# Designing a nanobody against the RNase P protein of Rheinheimera

The target is the protein component of ribonuclease P from Rheinheimera, part of the enzyme that trims the 5′ ends of precursor tRNAs. The site spans a stretch of β-sheet and a neighbouring lysine-rich loop, and the binder is a 125-residue nanobody (VHH).

Target sequence, possibly a single domain of the protein: MFQNPFRVSSPLFTILVKANQLPHPRLGLTIAKKRVKLAVHRNRIKRCVRDNFRLHQHELPGVDLVLMVKGDISNTANDELHRQLEKLWRKIARQYTAQQSA

Starting nanobody: EVQLVESGGGLVQPGGSLRLSCAASGFTISNNVMAWFRQAPGKEREGVSGIFPFVGYPYYADSVKGRFTISSDNAKNTVYLQMNSLRPEDTAVYYCARDPEYSGEDLDEKDFDYWGKGTLVTVSS

Folding the sequences together gives this model.
Amino acid sequence: MFQNPFRVSSPLFTILVKANQLPHPRLGLTIAKKRVKLAVHRNRIKRCVRDNFRLHQHELPGVDLVLMVKGDISNTANDELHRQLEKLWRKIARQYTAQQSA
Amino acid sequence: EVQLVESGGGLVQPGGSLRLSCAASGFTISNNVMAWFRQAPGKEREGVSGIFPFVGYPYYADSVKGRFTISSDNAKNTVYLQMNSLRPEDTAVYYCARDPEYSGEDLDEKDFDYWGKGTLVTVSS
Repeated sequence: MFQNPFRVSSPLFTILVKANQLPHPRLGLTIAKKRVKLAVHRNRIKRCVRDNFRLHQHELPGVDLVLMVKGDISNTANDELHRQLEKLWRKIARQYTAQQSA
Repeated sequence: EVQLVESGGGLVQPGGSLRLSCAASGFTISNNVMAWFRQAPGKEREGVSGIFPFVGYPYYADSVKGRFTISSDNAKNTVYLQMNSLRPEDTAVYYCARDPEYSGEDLDEKDFDYWGKGTLVTVSS
């Protein structure tokens, strides 16, 4: 059964979500140059997001994800990136469960 | 080579419907944001609708919400725009465009790096 796509947001990120009918989540990630101009910062943020996703993916249902940054987060510390991501994974799991019950 | 080929434009009466297609080749649409823009005679090009085909998430300019529906068929590498309840102010050349950087939902044409040639939609009695 396909669910409608939905979004979750934090101050730093927006994630678009769709059920994928697989036993695991999949992450699409790119960081627009207009948001984060320097490649070194984009690569740091990408690495942080991918590492956090890998460590927490067992908390997620079978969903496809598109993660986008909301603004220039070049100077945001890794700890804050992690905190925001972990809240977002929990929001996704809760909203996915709510859609299943509806 | 990257190509975007629009089709489905034509002449239609007010209140009518048209379905535009954008066939993509040379890249996979699911790795991109795909969008429709339009340019009426004497006007600047404006965003109409976009989609994130990987997740099937659509978005729309306020002027077309409720009347237009964007969709994608990732297997056919094609994006569609279903236009209902057409009005004379919808008359324009409609362009398909891609954004490989997932720049967001603001329909800013500077975020799009490749454009089709366009298909003309005329809404007139």

Numbering is sequential along each chain, with no antibody scheme. Initially, the binder's CDR2 residues F52, F54, V55 and Y57 cover the target's sheet around L16 and V66, while acidic CDR3 residues pair with the target's R7, K33 and K34.

All structures and binding outcomes here are computational predictions of each variant's interface, not experimental measurements. Each trial makes one substitution in the baseline, the best design so far.

## G104→H

Histidine at CDR3 position 104 makes the modelled interaction much weaker. Both the glycine and its replacement only graze the target's M68, so contacts don't explain the drop. The loop may need a backbone shape that glycine adopts more easily.

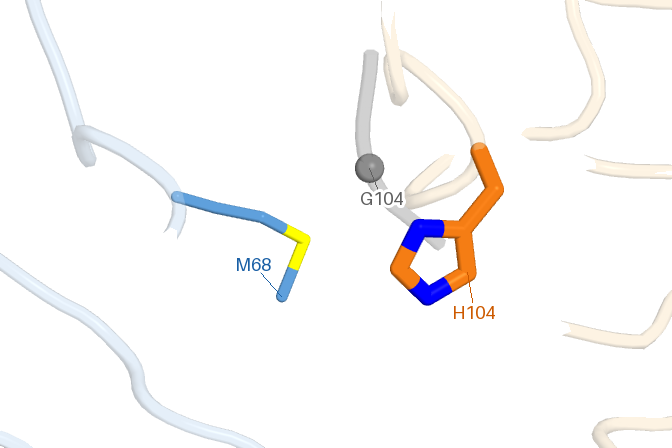
G104→H beside the target's M68, with the old side chain gray, the new one orange and target residues blue. In every panel, a dashed line is a polar contact in that particular model; a bond that most other predictions lack is treated as absent in the text.

## Y102→Q

The modelled interaction weakens with glutamine at 102. The binder's tyrosine rests against the target's T30 and V66, whereas glutamine keeps only T30. The binder's F52 also loses V66, although S103 gains a backbone hydrogen bond to the target's K34. A flexible, polar side chain is probably a poor match for this largely nonpolar surface.

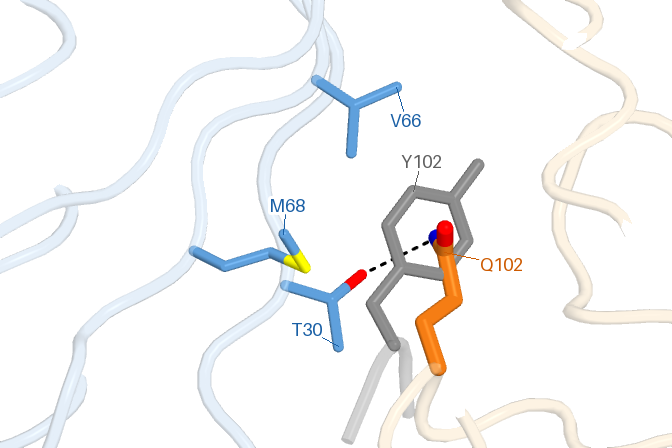
Y102→Q with the target's T30, V66 and M68.

## S103→L

With leucine at 103, the modelled interaction is far weaker. The binder's serine sits at the edge of the target's A32, K34 and R35, hardly in contact. The variant has no reliable predicted placement, so crowding against that loop is only a guess.

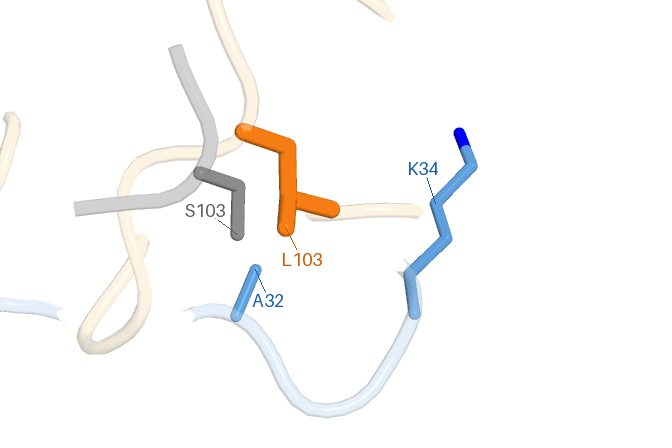
S103→L near the target's A32 and K34.

## D106→Y

This CDR3 substitution sharply weakens the modelled interaction. The aspartate forms a salt bridge with the target's K34, while tyrosine finds no consistent partner. The binder's Y102 picks up the target's M68, but that apparently cannot make up for removing a negative charge beside a basic loop.

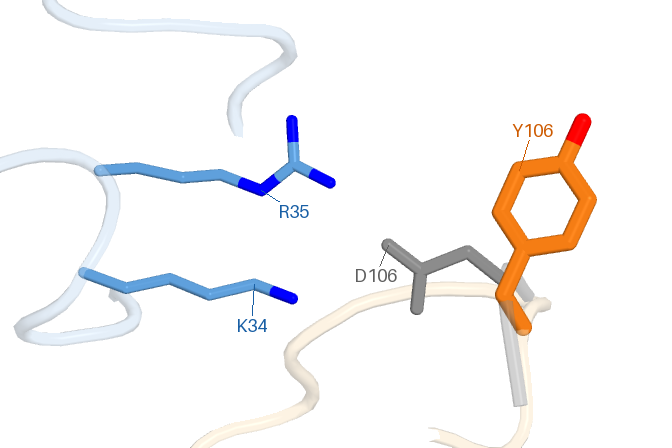
D106→Y with the target's K34 and R35.

## S103→M

Methionine at 103 leaves the modelled interaction much weaker. Serine's light contact with the target's loop again gives way to a complex that cannot be placed with confidence. Methionine is unbranched and flexible, so leucine's branching is unlikely to be the whole problem.

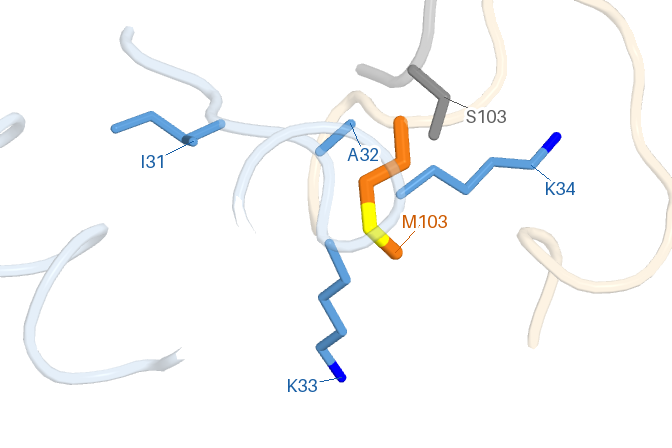
S103→M alongside the target's I31, A32, K33 and K34.

## V55→P

The modelled interaction becomes far weaker with proline at this CDR2 position. Valine nestles among the target's L16, K18, D64, L65 and V66, and the variant has no dependable binding geometry. Proline changes the side chain's shape and restricts the backbone, either of which could spoil a close fit.

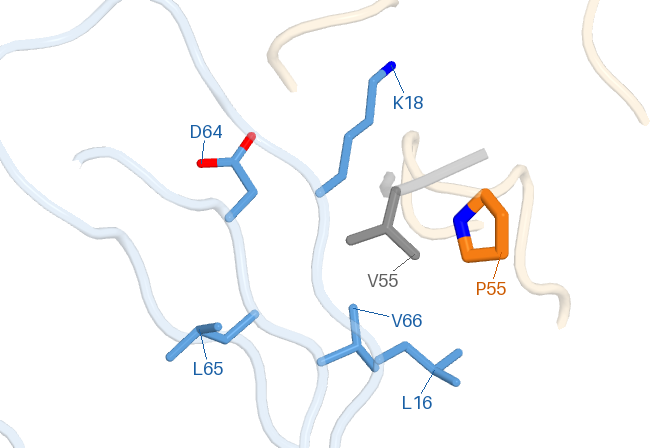
V55→P among the target's L16, K18, D64, L65 and V66.

## S103→P

Proline at 103 also brings a large weakening of the modelled interaction, with no trustworthy pose to inspect. Like leucine and methionine, it is bulkier than serine and lacks a hydroxyl. That suggests a need for something small and polar beside the target's loop.

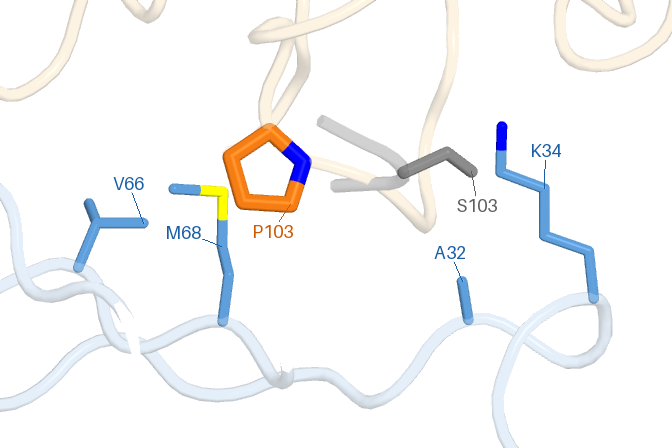
S103→P, overlaid on the earlier design's pose, with the target's A32, K34, V66 and M68.

## N32→S

The modelled interaction gets stronger with serine at CDR1 position 32. Neither asparagine nor serine makes lasting contact with the target, but the binder's F54 now reaches the target's G28. The effect is presumably indirect, perhaps through the way neighbouring loops settle. N32→S is carried into the baseline.

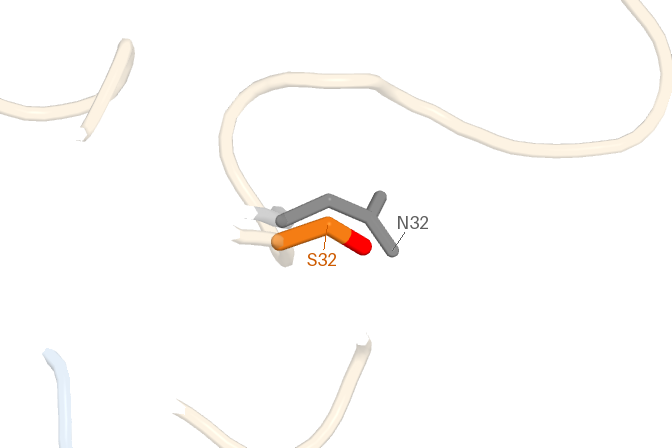
N32→S, with no target residue near enough to draw.

## Y102→P

Proline at 102 strengthens the modelled interaction. In the current baseline, tyrosine lies against the target's L29, T30, V66 and M68. Proline keeps only T30, and the binder's F54 loses the target's G28.

The gains appear elsewhere. The binder's S103 now hydrogen-bonds to the target's K34 and leans on R35, while the binder's Y57 gains the target's F6. Proline may hold CDR3 in a shape that presents S103 well, which flexible glutamine would be less able to do. Y102→P joins N32→S in the baseline.

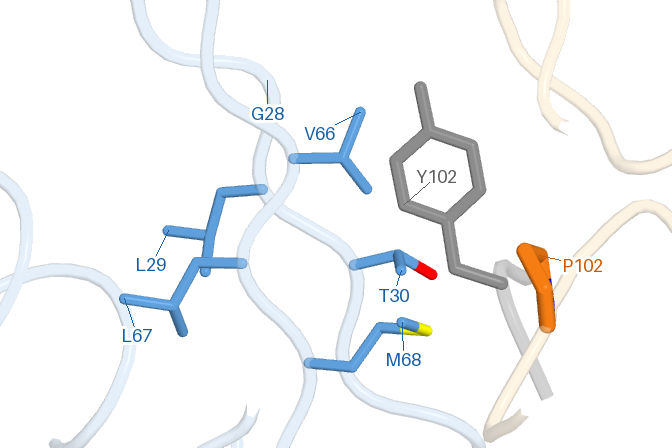
Y102→P with the target's G28, L29, T30, V66, L67 and M68.

## S103→T

Threonine at 103 gives a weaker modelled interaction. The binder's serine now has a hydrogen bond to the target's K34 and a backbone hydrogen bond to R35. Threonine touches both residues but makes neither bond. A hydroxyl alone seems insufficient, and the extra methyl may disturb the geometry, consistent with the other bulkier replacements here.

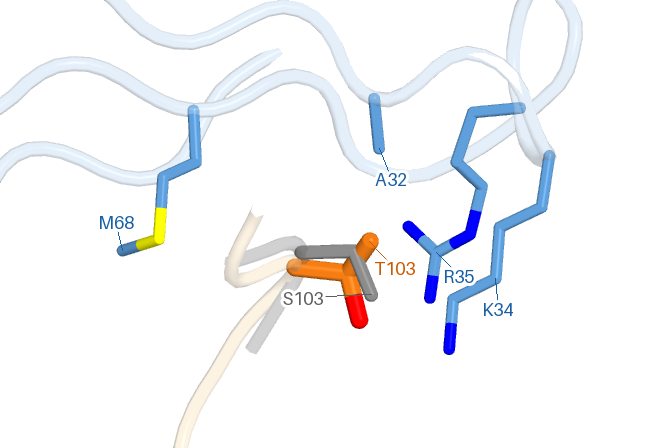
S103→T beside the target's A32, K34, R35 and M68.

## F54→L

The modelled interaction is weaker when leucine replaces this CDR2 phenylalanine. The ring spans the target's D64, L65 and V66, but leucine reaches only V66, and the binder's Y57 loses the target's F6. Leucine is still hydrophobic, so the ring's broad, flat shape probably matters.

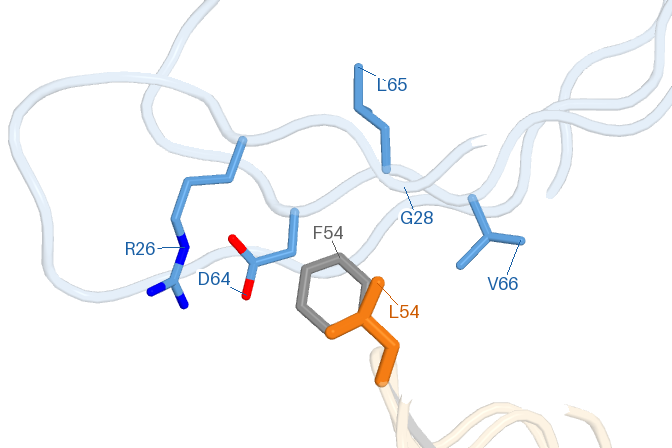
F54→L with the target's R26, G28, D64, L65 and V66.

## E101→D

Shortening this CDR3 side chain makes the modelled interaction much weaker. Glutamate contacts the target's A32 and K33, forming a salt bridge with K33 and a hydrogen bond to its backbone. Aspartate keeps only A32.

The losses spread, with the binder's F54, V55 and P102 losing the target's D64, L65 and T30, respectively. Since the charge is unchanged, glutamate's extra methylene is probably needed to reach K33 while the rest of the nanobody stays seated.

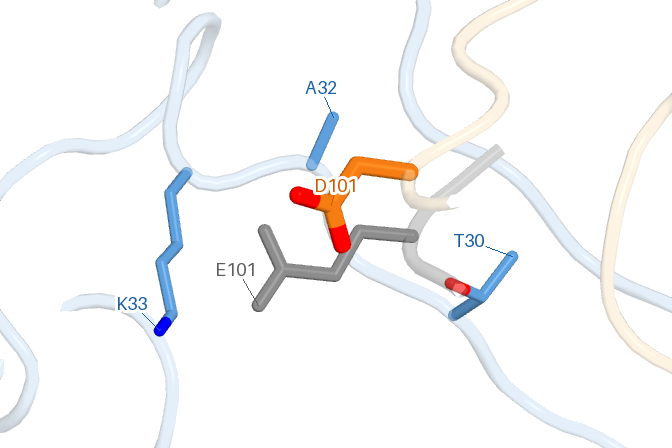
E101→D near the target's T30, A32 and K33.

## V55→I

Isoleucine at 55 weakens the modelled interaction greatly. It retains valine's contacts with the target's L16, D64 and V66 but loses K18 and L65. A larger side chain touching less suggests that the space is snug and the added carbon keeps the residue from settling in.

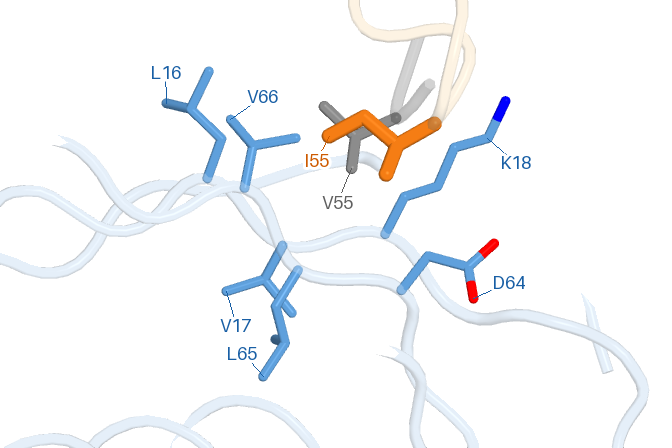
V55→I among the target's L16, V17, K18, D64, L65 and V66.

## P58→Y

A much weaker modelled interaction follows from tyrosine at CDR2 position 58. Proline only brushes the target's P5, and the variant's placement is too uncertain to interpret. Proline's role may be to shape the loop that carries the binder's F54, V55 and Y57.

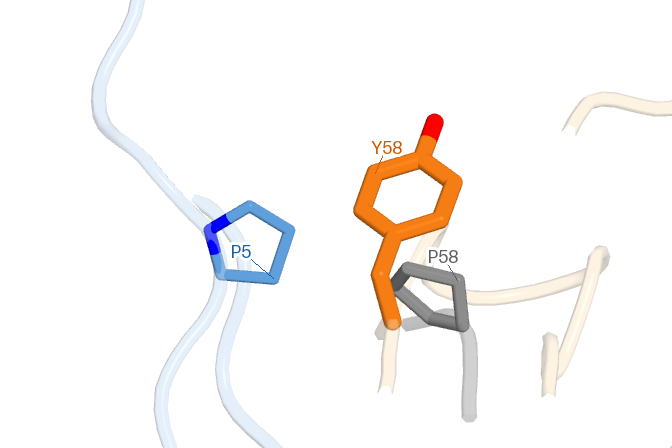
P58→Y next to the target's P5.

## P102→F

The modelled interaction is essentially unchanged with phenylalanine at 102. The ring keeps proline's contact with the target's T30 and adds V66 and M68, but the binder's S103 loses its hydrogen bond to K34 and its packing against R35.

This looks like an even trade between covering the sheet and engaging the loop. Phenylalanine and proline are both less polar than tyrosine and glutamine, which may also suit this surface. The baseline keeps proline.

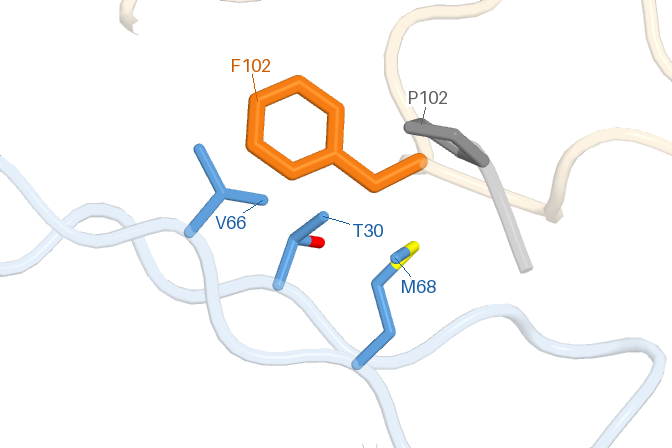
P102→F with the target's T30, V66 and M68.

## F54→H

Histidine at 54 makes the modelled interaction weaker. Of phenylalanine's partners on the target, it keeps D64 and gives up L65 and V66, and the binder's V55 loses L65 too. Taken with leucine, this suggests that the position needs a ring that is both large and hydrophobic.

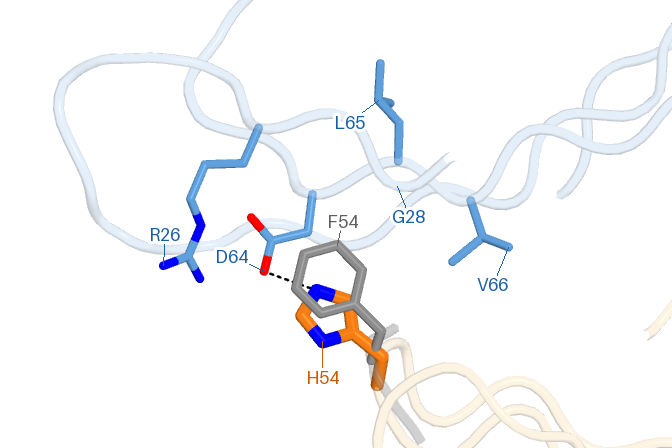
F54→H with the target's R26, G28, D64, L65 and V66.

## V55→A

The modelled interaction turns far weaker with alanine at 55. Of valine's packing, only the contact with the target's D64 survives. Binder positions 55 and 56 gain backbone hydrogen bonds to the target's K18, and the binder's F54 gains L27 and G28, but these apparently cannot replace the hydrophobic fit against L16 and V66. With alanine, isoleucine and proline all faring poorly, valine's exact size and shape seem important.

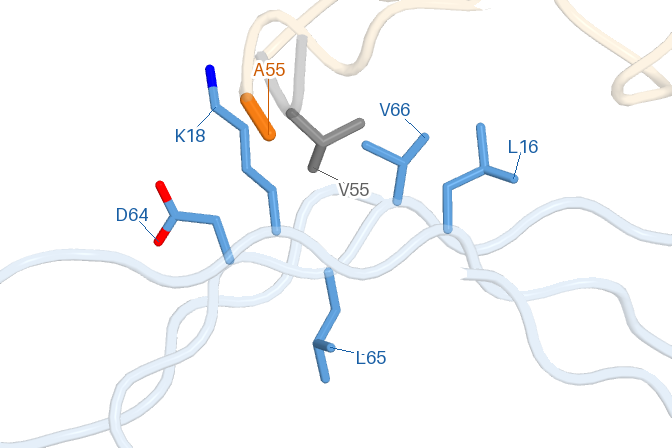
V55→A among the target's L16, K18, D64, L65 and V66.

## D111→E

Lengthening this CDR3 acid weakens the modelled interaction. Glutamate preserves aspartate's salt bridge with the target's K34 and also packs against that lysine, so the contacts don't account for the result. The baseline retains aspartate.

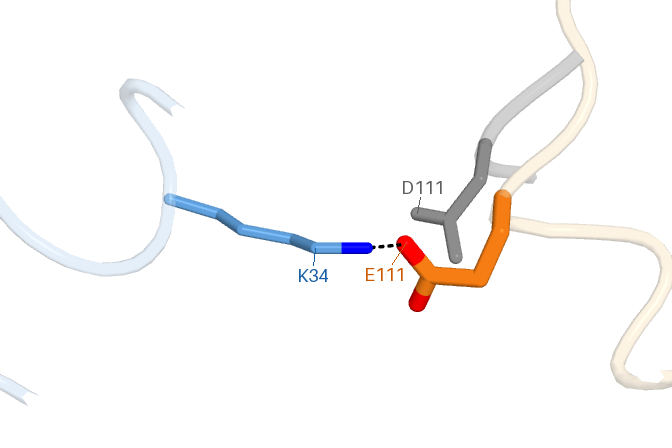
D111→E beside the target's K34.

## The resulting design

The best design carries N32→S/Y102→P. Its modelled interaction is much stronger than the starting nanobody's, though confidence in the predicted interface is only moderate.

Final nanobody: EVQLVESGGGLVQPGGSLRLSCAASGFTISNSVMAWFRQAPGKEREGVSGIFPFVGYPYYADSVKGRFTISSDNAKNTVYLQMNSLRPEDTAVYYCARDPEPSGEDLDEKDFDYWGKGTLVTVSS

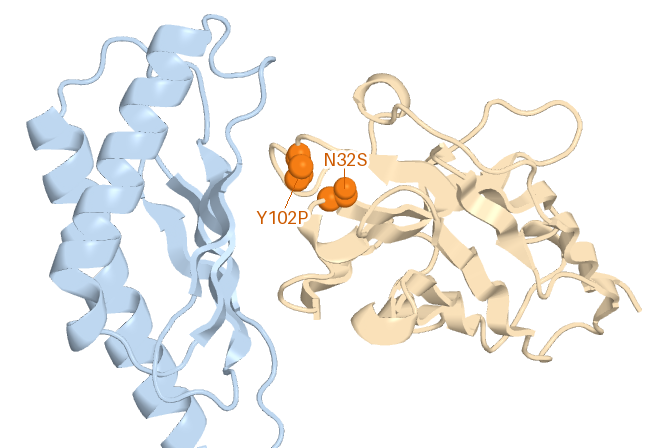
The whole final complex, with the target pale blue, the binder pale orange and the side chains that differ from the start as orange spheres.

## What this target wants from a binder

On the target's sheet, the predictions favor closely fitted hydrophobic side chains from CDR2. Binder position 54 does best with phenylalanine across D64, L65 and V66, and position 55 with valine between L16 and V66. The binder's F52 covers L16 and M68, and its Y57 covers P5, F6, R7 and L16, though neither was varied.

For the target's basic residues, the predictions favor acids of the appropriate length: glutamate at binder position 101 for K33 and aspartate at 111 for K34. The binder's untested E105 pairs with the target's R7. Aspartate at 106 is preferred to tyrosine in the starting design, although its salt bridge is not among the final contacts.

Beside the target's K34 and R35, the preferred binder residue is serine at 103, preceded by proline, which accompanies its hydrogen bonding, or phenylalanine, which covers more of the sheet instead. Serine at 32, proline at 58 and glycine at 104 are also favored despite little or no target contact, possibly for loop shape.

The predictions argue against extra bulk at 103, resizing the valine at 55, shortening the glutamate at 101, and polar replacements such as histidine at 54 or glutamine at 102.